# Fitting an antibody Fv to a DUF424 family protein

The target, a DUF424 family protein from a Candidatus Woesearchaeota archaeon, presents a site where acidic and basic side chains mingle with polar and hydrophobic ones. A binder must repay the cost of stripping water from these groups without crowding like charges together. All structures here are predictions, and the binding outcomes are computed from them, not measured.

Target sequence: MIYVKLHQSEHSEILAVCDEELIGKTFTEEDKEIKVSKEFFQGELLSEEDTIKILKDCTNANIIGKKAINCALDAAIISKENIFSCGGIVHAQYYSLK

Starting Fv: VH: QVQLQQSGADLVRPGASVKLSCTASGFTITEFQIHWVKQRPEQGLEWIGRIVPYNGETKYAPKFQDKATLTADTSSNTAYLQLSSLTSEDTAVYYCGRGFSLNSWGQGTTLTVSS VL: DIVMTQSQKLMSTSVGDRVSITCKASQIISRFLAWYQQKPGQSPKPLIYLASNRHTGVPDRFTGSGSGTDFTLTINNVQSDDLADYFCLQNYETPLTFGAGTKLELK

This is the structural model for those sequences.
């Protein structure tokens, strides 16, 4: 299962997507840090299939974790070149790219 | 102050084409999907399609595939719905809406196709 | 196409009551359901997205619930300003489809 949270503001619409088990954790590598904060990521708990569907139609996304990244790859919104790692955790950001 | 301002009411003849506009203020349309919806009293709300203005990608309901053309002009922050080969069935109110969940709607444009 | 069914076309209520408006999908749509309010001569007003999330400015007496095929919009402490038509929308797959609406009126 994957957490998906839609953040809507006057200026943007962004999906926060992370593997369920990563919620609330912090990952560090040298001078880099990723916080999977509950405030930003803990939204609806969706299947991988449903996560792929919502990602296909998004314009901006923050994606953390192996399952979430695989969903974004399957949705064709990111490519392998856009995937980074920190502290053993993979992540990507998508900003209106095809 | 998110707003979608639609073009005014129009009266057209059968067989003609019309281009309806939807201009955004308070946000940039490249950050959102723009959807178009048709409303008639007896048929309710019908989704026409949506455009991703950043790259021009479109999806249409099959019913509107050969009727509607969605375009966007990012420099004017405006989305467009073109309807072709108009008939009386095209008489309706047309709305634009933004985002995944249509979280803001224009005021609607009334189109009347004379018999 | 996914058919969205609102089985009650008209519901009568009193100010202060709790009302539940239902919407049923013809197939599983997970949580990809939105609710809108519409008054005569106005465009639809967004209420709920992803089954249970309120849009900004929507009073907390409006709550959405459900997943899969069965969804409910609950209005607690109904006020005269809540008298309107209410529509559901599925955004699980294209074409997006709306329910036919439920009109809420005073007894």
């Amino acid at each position: 299962m994957i957490y998906v949270k839609l953040h809507q503001s006057e200026h943007s619409e962004i999906l926060a997507v992370c593997d369920e088990e990563l919620i609330g954790k912090t990952f560090t590598e040298e001078d880099k840090e990723i916080k999977v904060s509950k405030e930003f990521f803990q939204g609806e708990l969706l299947s991988e299939e449903d996560t792929i569907k919502i990602l296909k139609d998004c314009t901006n996304a923050n994606i953390i974790g192996k399952k979430a990244i695989n969903c974004a790859l399957d949705a064709a919104i990111i490519s392998k070149e856009n995937i980074f790692s920190c502290g053993g955790i993979v992540h990507a950001q998508y900003y209106s790219l095809k | 102050q998110v707003q979608l301002q639609q073009s005014g009411a129009d009266l057209v003849r059968p067989g003609a084409s019309v281009k309806l506009s939807c201009t955004a203020s308070g946000f940039t349309i490249t950050e959102f999907q723009i959807h178009w919806v048709k409303q008639r009293p007896e048929q309710g709300l019908e989704w026409i399609g949506r455009i991703v203005p950043y790259n021009g990608e479109t999806k249409y309901a099959p019913k509107f595939q050969d009727k509607a053309t969605l375009t966007a002009d990012t420099s004017s922050n405006t989305a467009y719905l073109q309807l072709s080969s108009l008939t009386s069935e095209d008489t309706a109110v047309y709305y634009c809406g933004r985002g995944f969940s249509l979280n803001s709607w224009g005021q609607g444009t009334t189109l009347t196709v004379s018999s | 196409d996914i058919v969205m069914t609102q089985s009650q076309k008209l519901m009568s209520t009193s100010v202060g009551d709790r009302v539940s408006i239902t919407c049923k999908a013809s197939q599983i749509i997970s949580r990809f359901l939105a609710w809108y309010q519409q008054k005569p001569g106005q465009s639809p007003k967004p209420l709920i997205y992803l089954a249970s999330n309120r849009h900004t400015g929507v009073p907390d007496r409006f709550t959405g619930s459900g997943s899969g095929t069965d969804f409910t919009l609950t209005i607690n402490n109904v006020q005269s300003d809540d008298l309107a038509d209410y529509f559901c929308l599925q955004n699980y797959e294209t074409p997006l489809t709306f329910g036919a609406g439920t009109k809420l009126e005073l007894k």

HC and LC mark the binder's heavy and light chains, each numbered sequentially. Every mutant is compared with the parent, the best design so far. The starting Fv has no reliable placement on the target, so its contacts are unknown.

## LC Y92E

What happens when LC Tyr92 in CDR-L3, with no known partner, becomes glutamate?

Prediction: Computed affinity decreases. The mutant also lacks a dependable pose, so no contact explains the cost of trading a ring for a negative charge.

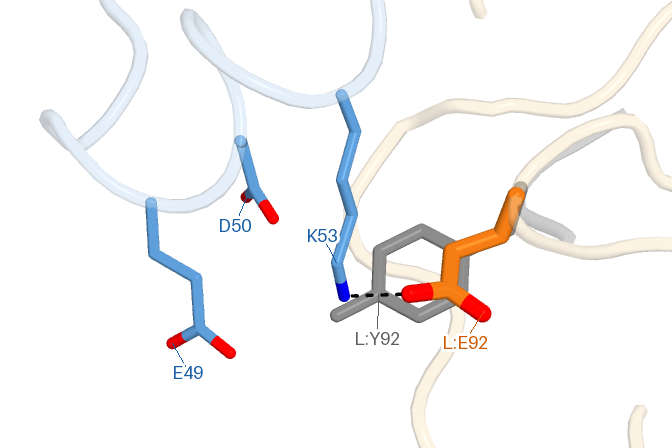
LC Y92E is shown with target Glu49, Asp50 and Lys53; close-ups color the old side chain gray, the new one orange and target residues blue. Here and below, any dashes link polar atoms that lie close in one sampled model; the text follows the consensus of the predictions, so the two can differ.

## LC R31P

How does proline fare in place of LC Arg31, in CDR-L1?

Prediction: The change is predicted to diminish binding. Proline removes a charge and constrains the backbone, but with neither pose settled, the cause stays open.

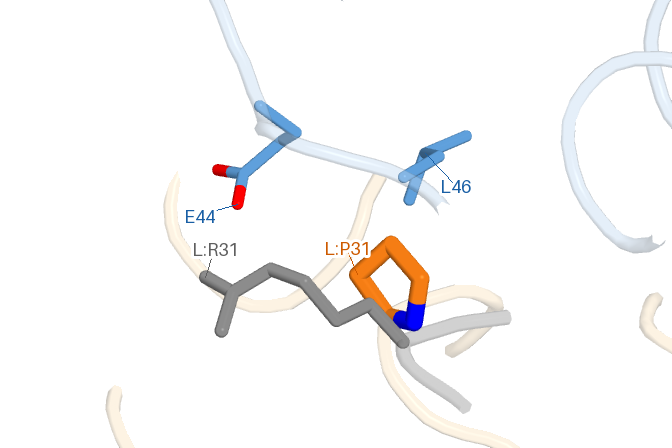
LC R31P appears with target Glu44 and Leu46.

## LC F32W

What follows from enlarging LC Phe32, also in CDR-L1, to tryptophan?

Prediction: The larger ring is computed to be unfavorable, and the Fv's placement remains uncertain.

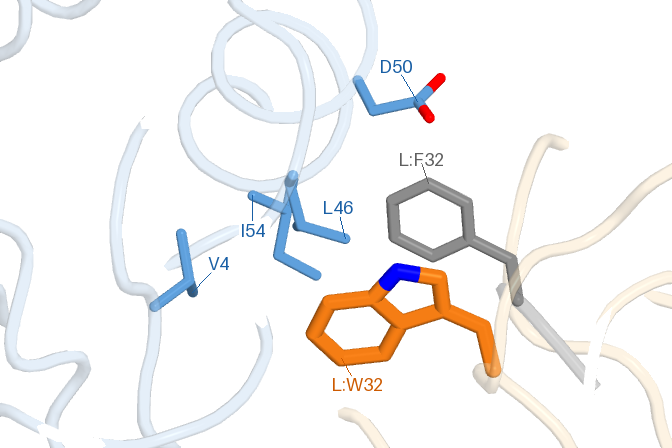
LC F32W is drawn with target Val4, Leu46, Asp50 and Ile54.

## HC G99R

HC Gly99 lies in CDR-H3. What does arginine do here?

Prediction: It is expected to reduce affinity. The loop may need glycine's flexibility or small size, though there is no reliable complex to confirm this.

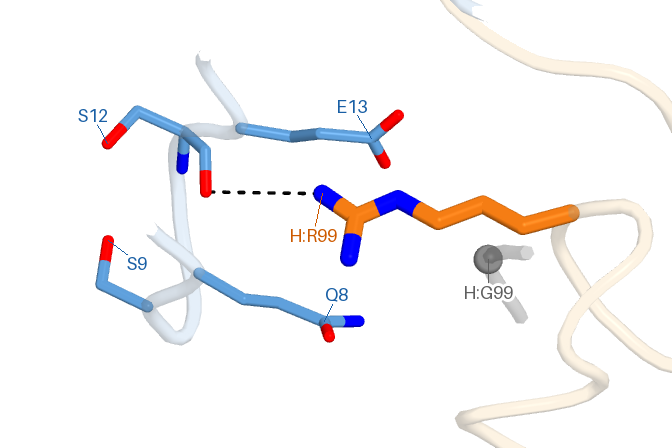
HC G99R is shown with target Gln8, Ser9, Ser12 and Glu13.

## HC Y54W and LC Y49K

What if HC Tyr54 in CDR-H2 becomes tryptophan while framework LC Tyr49 becomes lysine?

Prediction: Predicted affinity decreases. The pose is still unresolved, and neither change can be blamed alone.

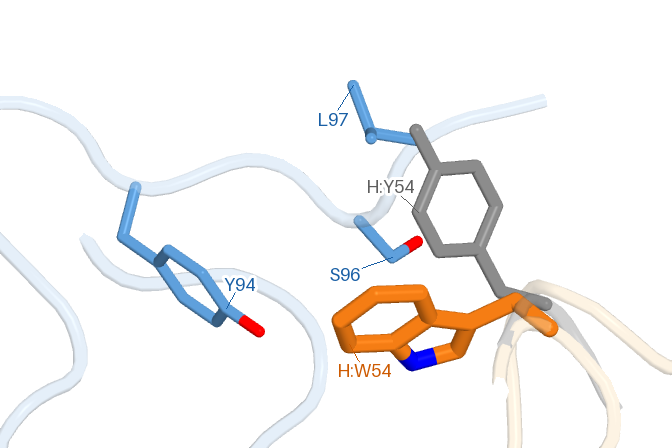
HC Y54W appears with target Tyr94, Ser96 and Leu97.

## HC F32Q and HC E57T

How does the Fv respond to neutral polar residues replacing HC Phe32 in CDR-H1 and HC Glu57 in CDR-H2?

Prediction: Together they are computed to be unfavorable. A ring and a charge disappear at once, with no trustworthy contacts to show which matters.

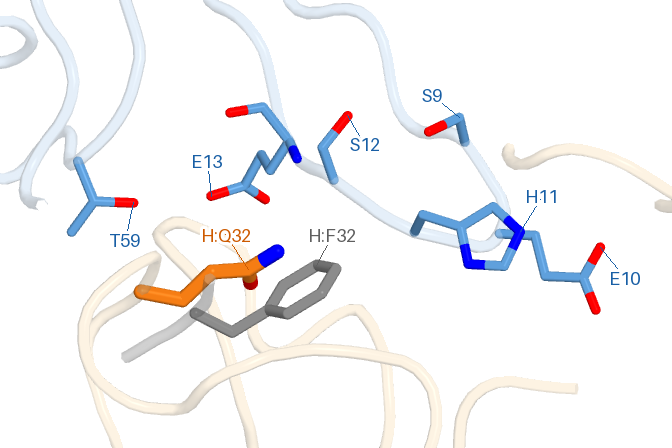
HC F32Q is drawn with target Ser9 through Glu13, and Thr59.

## LC F32N

Back in CDR-L1, what does a small polar asparagine do in place of LC Phe32?

Prediction: Like tryptophan, it is predicted to diminish binding, and the docking stays ambiguous.

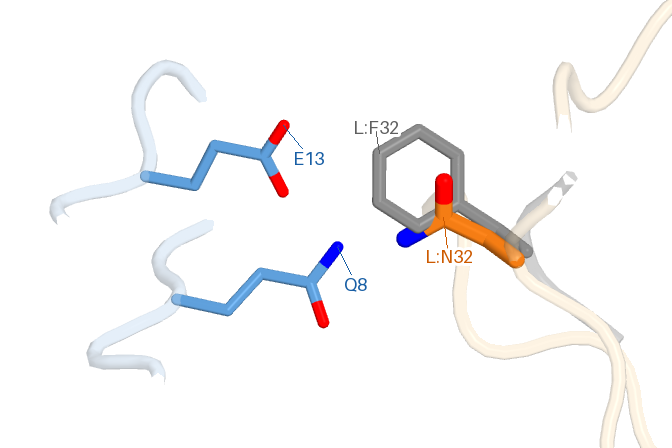
LC F32N is shown with target Gln8 and Glu13, the parent overlaid on the mutant's pose.

## HC S101H

What is the effect of swapping HC Ser101 in CDR-H3 for the bulkier histidine?

Prediction: Modelled affinity decreases. The complex is too uncertain to supply a reason.

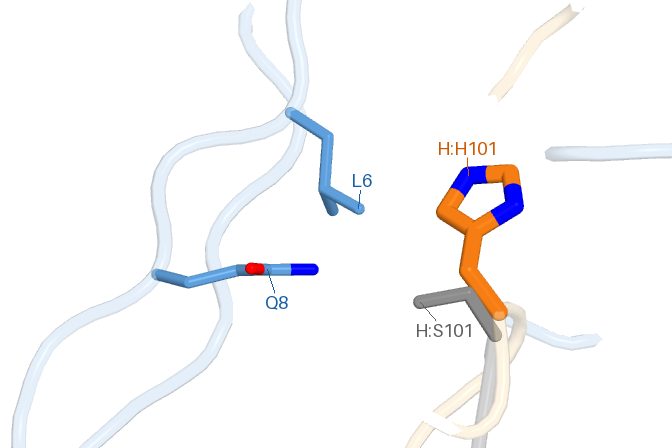
HC S101H appears with target Leu6 and Gln8.

## LC N53K

How does a positive charge fare at LC Asn53, in CDR-L2?

Prediction: Lysine is expected to reduce affinity. Although the target has acidic residues to offer, no dependable pairing emerges.

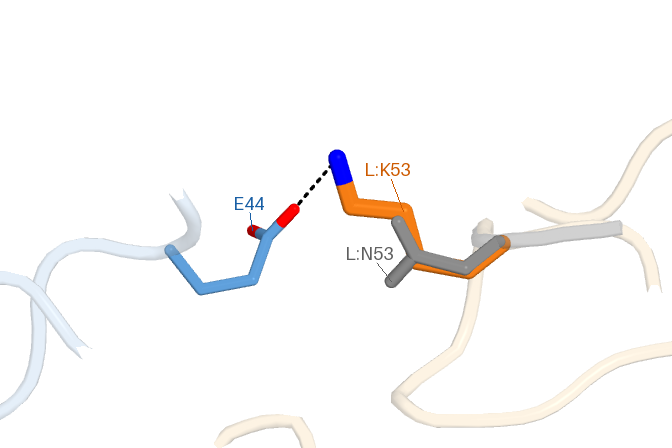
LC N53K is drawn with target Glu44.

## LC F32K

What about a long, charged lysine in place of LC Phe32?

Prediction: This mutant is computed to be unfavorable, again without a settled pose. Larger, smaller and charged replacements all fall short, suggesting that phenylalanine's shape suits the position.

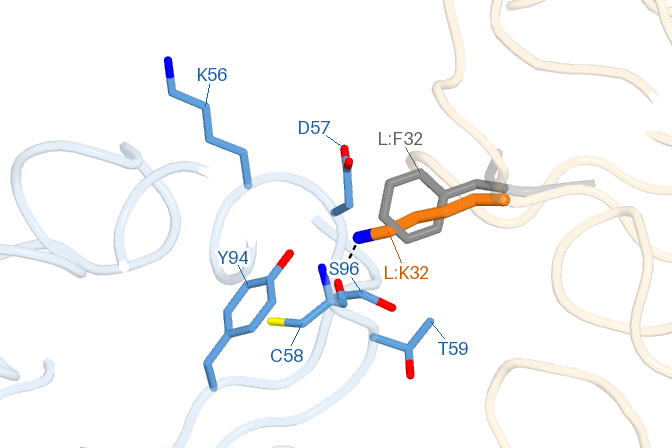
LC F32K is shown with target Lys56 through Thr59, Tyr94 and Ser96, the parent overlaid on the mutant's pose.

## HC E31D and LC S52K

What results from shortening HC Glu31 in CDR-H1 to aspartate while LC Ser52 in CDR-L2 becomes lysine?

Prediction: The pair is predicted to diminish binding. Their effects cannot be separated, and the placement remains doubtful.

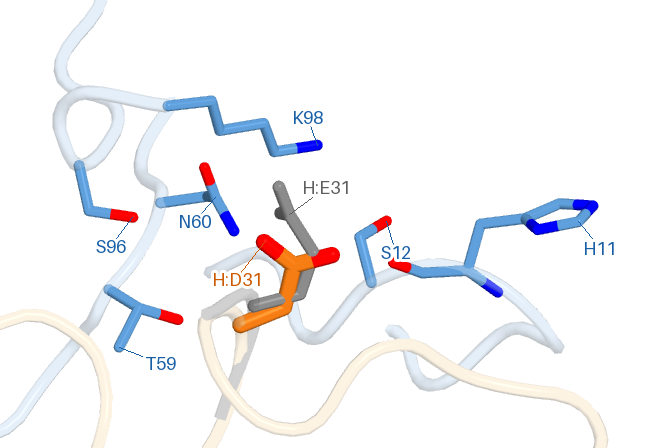
HC E31D appears with target His11, Ser12, Thr59, Asn60, Ser96 and Lys98.

## HC V52K

HC Val52 in CDR-H2 is short and hydrophobic, with no established contacts. What does lysine do here?

Prediction: Predicted affinity increases greatly, and the Fv takes up a well-defined pose. HC Lys52 hydrogen bonds to the backbone of target Lys56 and rests against target Asp57. Its long, amine-tipped chain probably anchors this part of the target in a way valine cannot. This mutant becomes the parent.

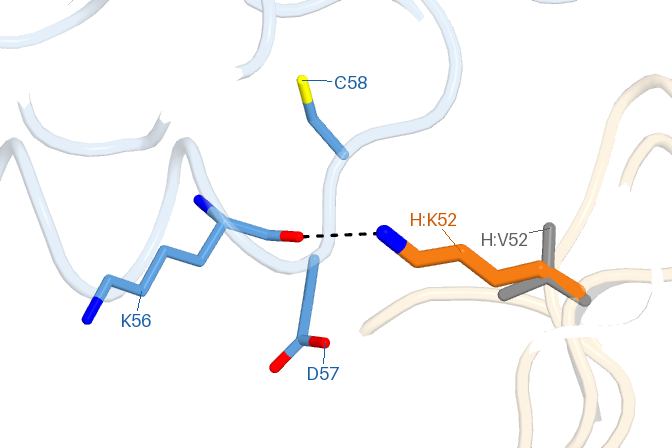
HC V52K is drawn with target Lys56, Asp57 and Cys58.

## LC Y92R

In this parent, LC Tyr92 in CDR-L3 hydrogen bonds to target Asp50 and lies against target Lys53, both helical residues. How does arginine compare?

Prediction: Computed affinity is essentially unchanged. LC Arg92 forms salt bridges with target Glu49 and Asp50 and still leans on target Lys53, bringing two positive charges close. Elsewhere, LC Tyr49 gains contact with target Gln8. Attraction and repulsion may roughly cancel, and the parent keeps its tyrosine.

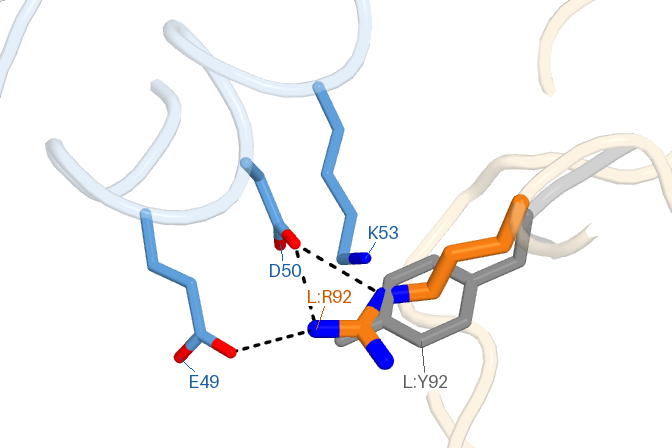
LC Y92R is shown with target Glu49, Asp50 and Lys53.

## HC Q33L and LC L96H

HC Gln33 in CDR-H1 rests against target Asp57 and hydrogen bonds to its backbone, while LC Leu96 in CDR-L3 has no persistent target partner. What happens when they become leucine and histidine, respectively?

Prediction: The pair is predicted to boost binding greatly. HC Leu33 gives up the hydrogen bond but fits against both target Asp57 and Thr59, and LC His96 just grazes target Asp57.

Nearby, HC Lys59 gains a salt bridge to target Asp57 as HC Lys52 loses its packing there. HC Asn103 leaves target Gln8 to hydrogen bond with target Glu13, and LC Tyr49 settles against target Gln8. A snugger fit and better charge pairing around the target's Asp57 loop may explain the gain, but neither change is tested alone. Both are carried forward.

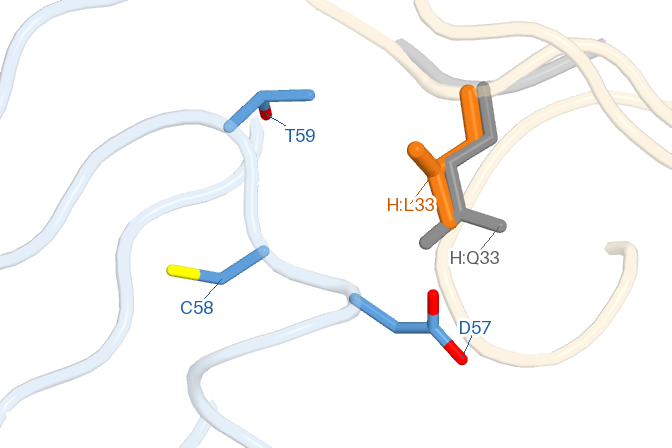
HC Q33L appears with target Asp57, Cys58 and Thr59.

## LC H55Q

LC His55 in CDR-L2 hydrogen bonds to Gln8 on a target strand. What does glutamine do in its place?

Prediction: The change is computed to be about neutral. LC Gln55 only brushes target Gln8, so the lost hydrogen bond apparently contributes little. The parent stays as it is.

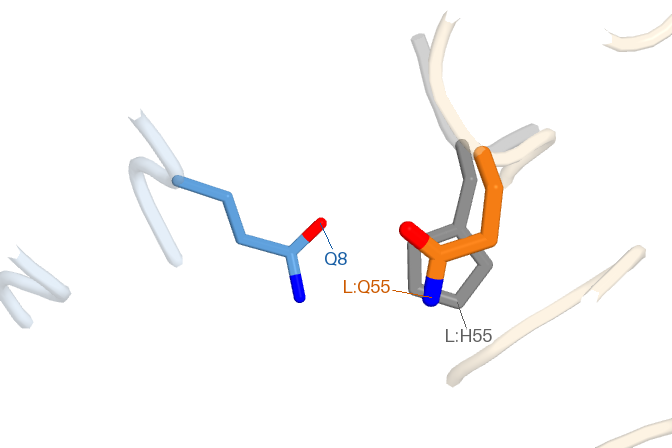
LC H55Q is drawn with target Gln8.

## LC T94Y

LC Thr94 in CDR-L3 makes no lasting contact with the target. What follows from installing the longer tyrosine?

Prediction: Little difference in affinity is expected. LC Tyr94 lies against target Asp57 and hydrogen bonds to it, and HC Phe100 also gains contact there. However, the salt bridge from HC Lys59 to that aspartate disappears. One partner seems simply to replace another, and the change is not kept.

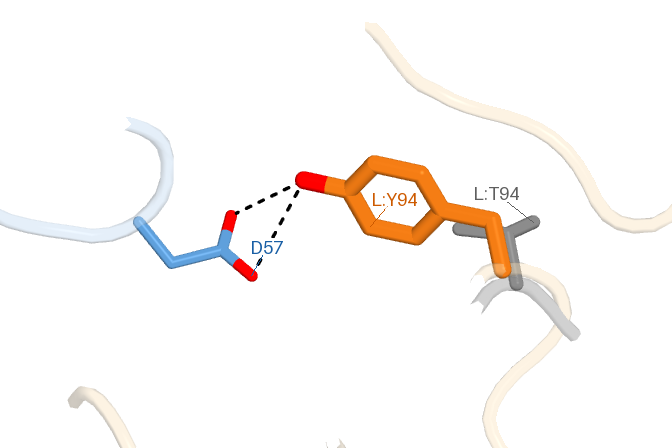
LC T94Y is shown with target Asp57.

## HC Y54G

HC Tyr54 in CDR-H2 hydrogen bonds to target Tyr94 and sits against target Ser96. What happens when glycine removes its side chain?

Prediction: The change is expected to enhance affinity. HC Gly54 makes a main-chain hydrogen bond with the backbone of target Lys98. HC Lys52 takes over the tyrosine's contacts with target Tyr94 and Ser96, and HC Arg50 gains a hydrogen bond to the backbone of target Lys56. Hydrogen bonds from the HC Thr30 backbone to target Ser96 and from HC Glu31 to target Asn60 are lost.

Removing the ring probably lets CDR-H2 nestle closer to the target's C-terminal end. The earlier setback with tryptophan fits this reading, although that mutant also carried LC Y49K. Glycine is retained.

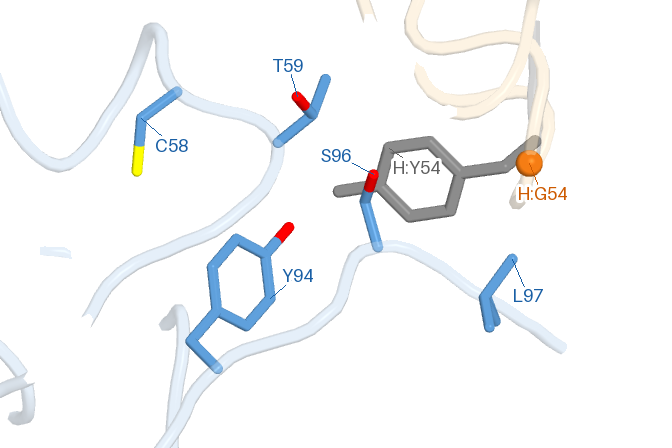
HC Y54G appears with target Cys58, Thr59, Tyr94, Ser96 and Leu97.

## The resulting design

The best design combines HC Q33L, V52K and Y54G with LC L96H. Its predicted binding is far stronger than that of the start, and its modelled interface is well defined.

Final Fv: VH: QVQLQQSGADLVRPGASVKLSCTASGFTITEFLIHWVKQRPEQGLEWIGRIKPGNGETKYAPKFQDKATLTADTSSNTAYLQLSSLTSEDTAVYYCGRGFSLNSWGQGTTLTVSS VL: DIVMTQSQKLMSTSVGDRVSITCKASQIISRFLAWYQQKPGQSPKPLIYLASNRHTGVPDRFTGSGSGTDFTLTINNVQSDDLADYFCLQNYETPHTFGAGTKLELK

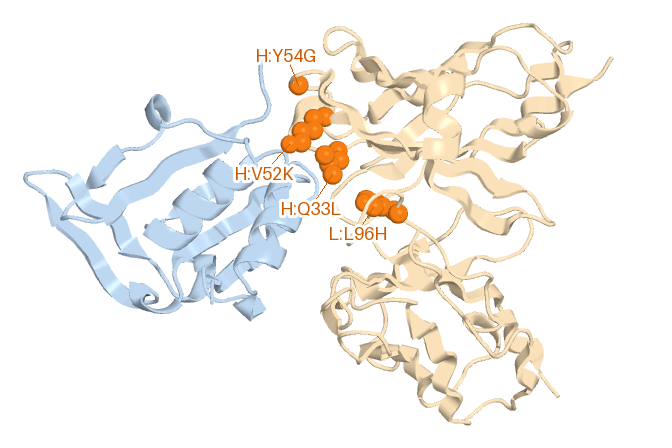
The whole complex shows the target in pale blue, the binder in pale orange and side chains differing from the start as orange spheres.

## What this target wants from a binder

The predictions favor a CDR-H2 that hugs the target's Lys56 to Thr59 loop and C-terminal end. This calls for a long hydrogen-bond donor at HC Lys52, minimal bulk at HC Gly54, and positive charges at HC Arg50 and Lys59 to pair with target Asp57. Hydrophobic HC Leu33, accompanied by LC His96, also suits this loop.

Aromatic rings carry much of the remaining modelled interface. HC Phe100 covers target Leu6 and Ile54, HC Phe32 meets target His11 through Glu13, and LC Tyr49 lies against target Leu6 and Gln8. LC Phe32 and Tyr92 rest on the helix bearing target Asp50 and Lys53. Salt bridges join LC Arg31 to target Glu44 and LC Glu93 to target Lys53.

The predictions argue against replacing LC Phe32, putting glutamate at LC 92, proline at LC 31 or lysine at LC 53, and enlarging HC Gly99 or Ser101, though all these comparisons involve uncertain poses. They also give no clear reward for a new contact that brings like charges together or displaces an existing salt bridge.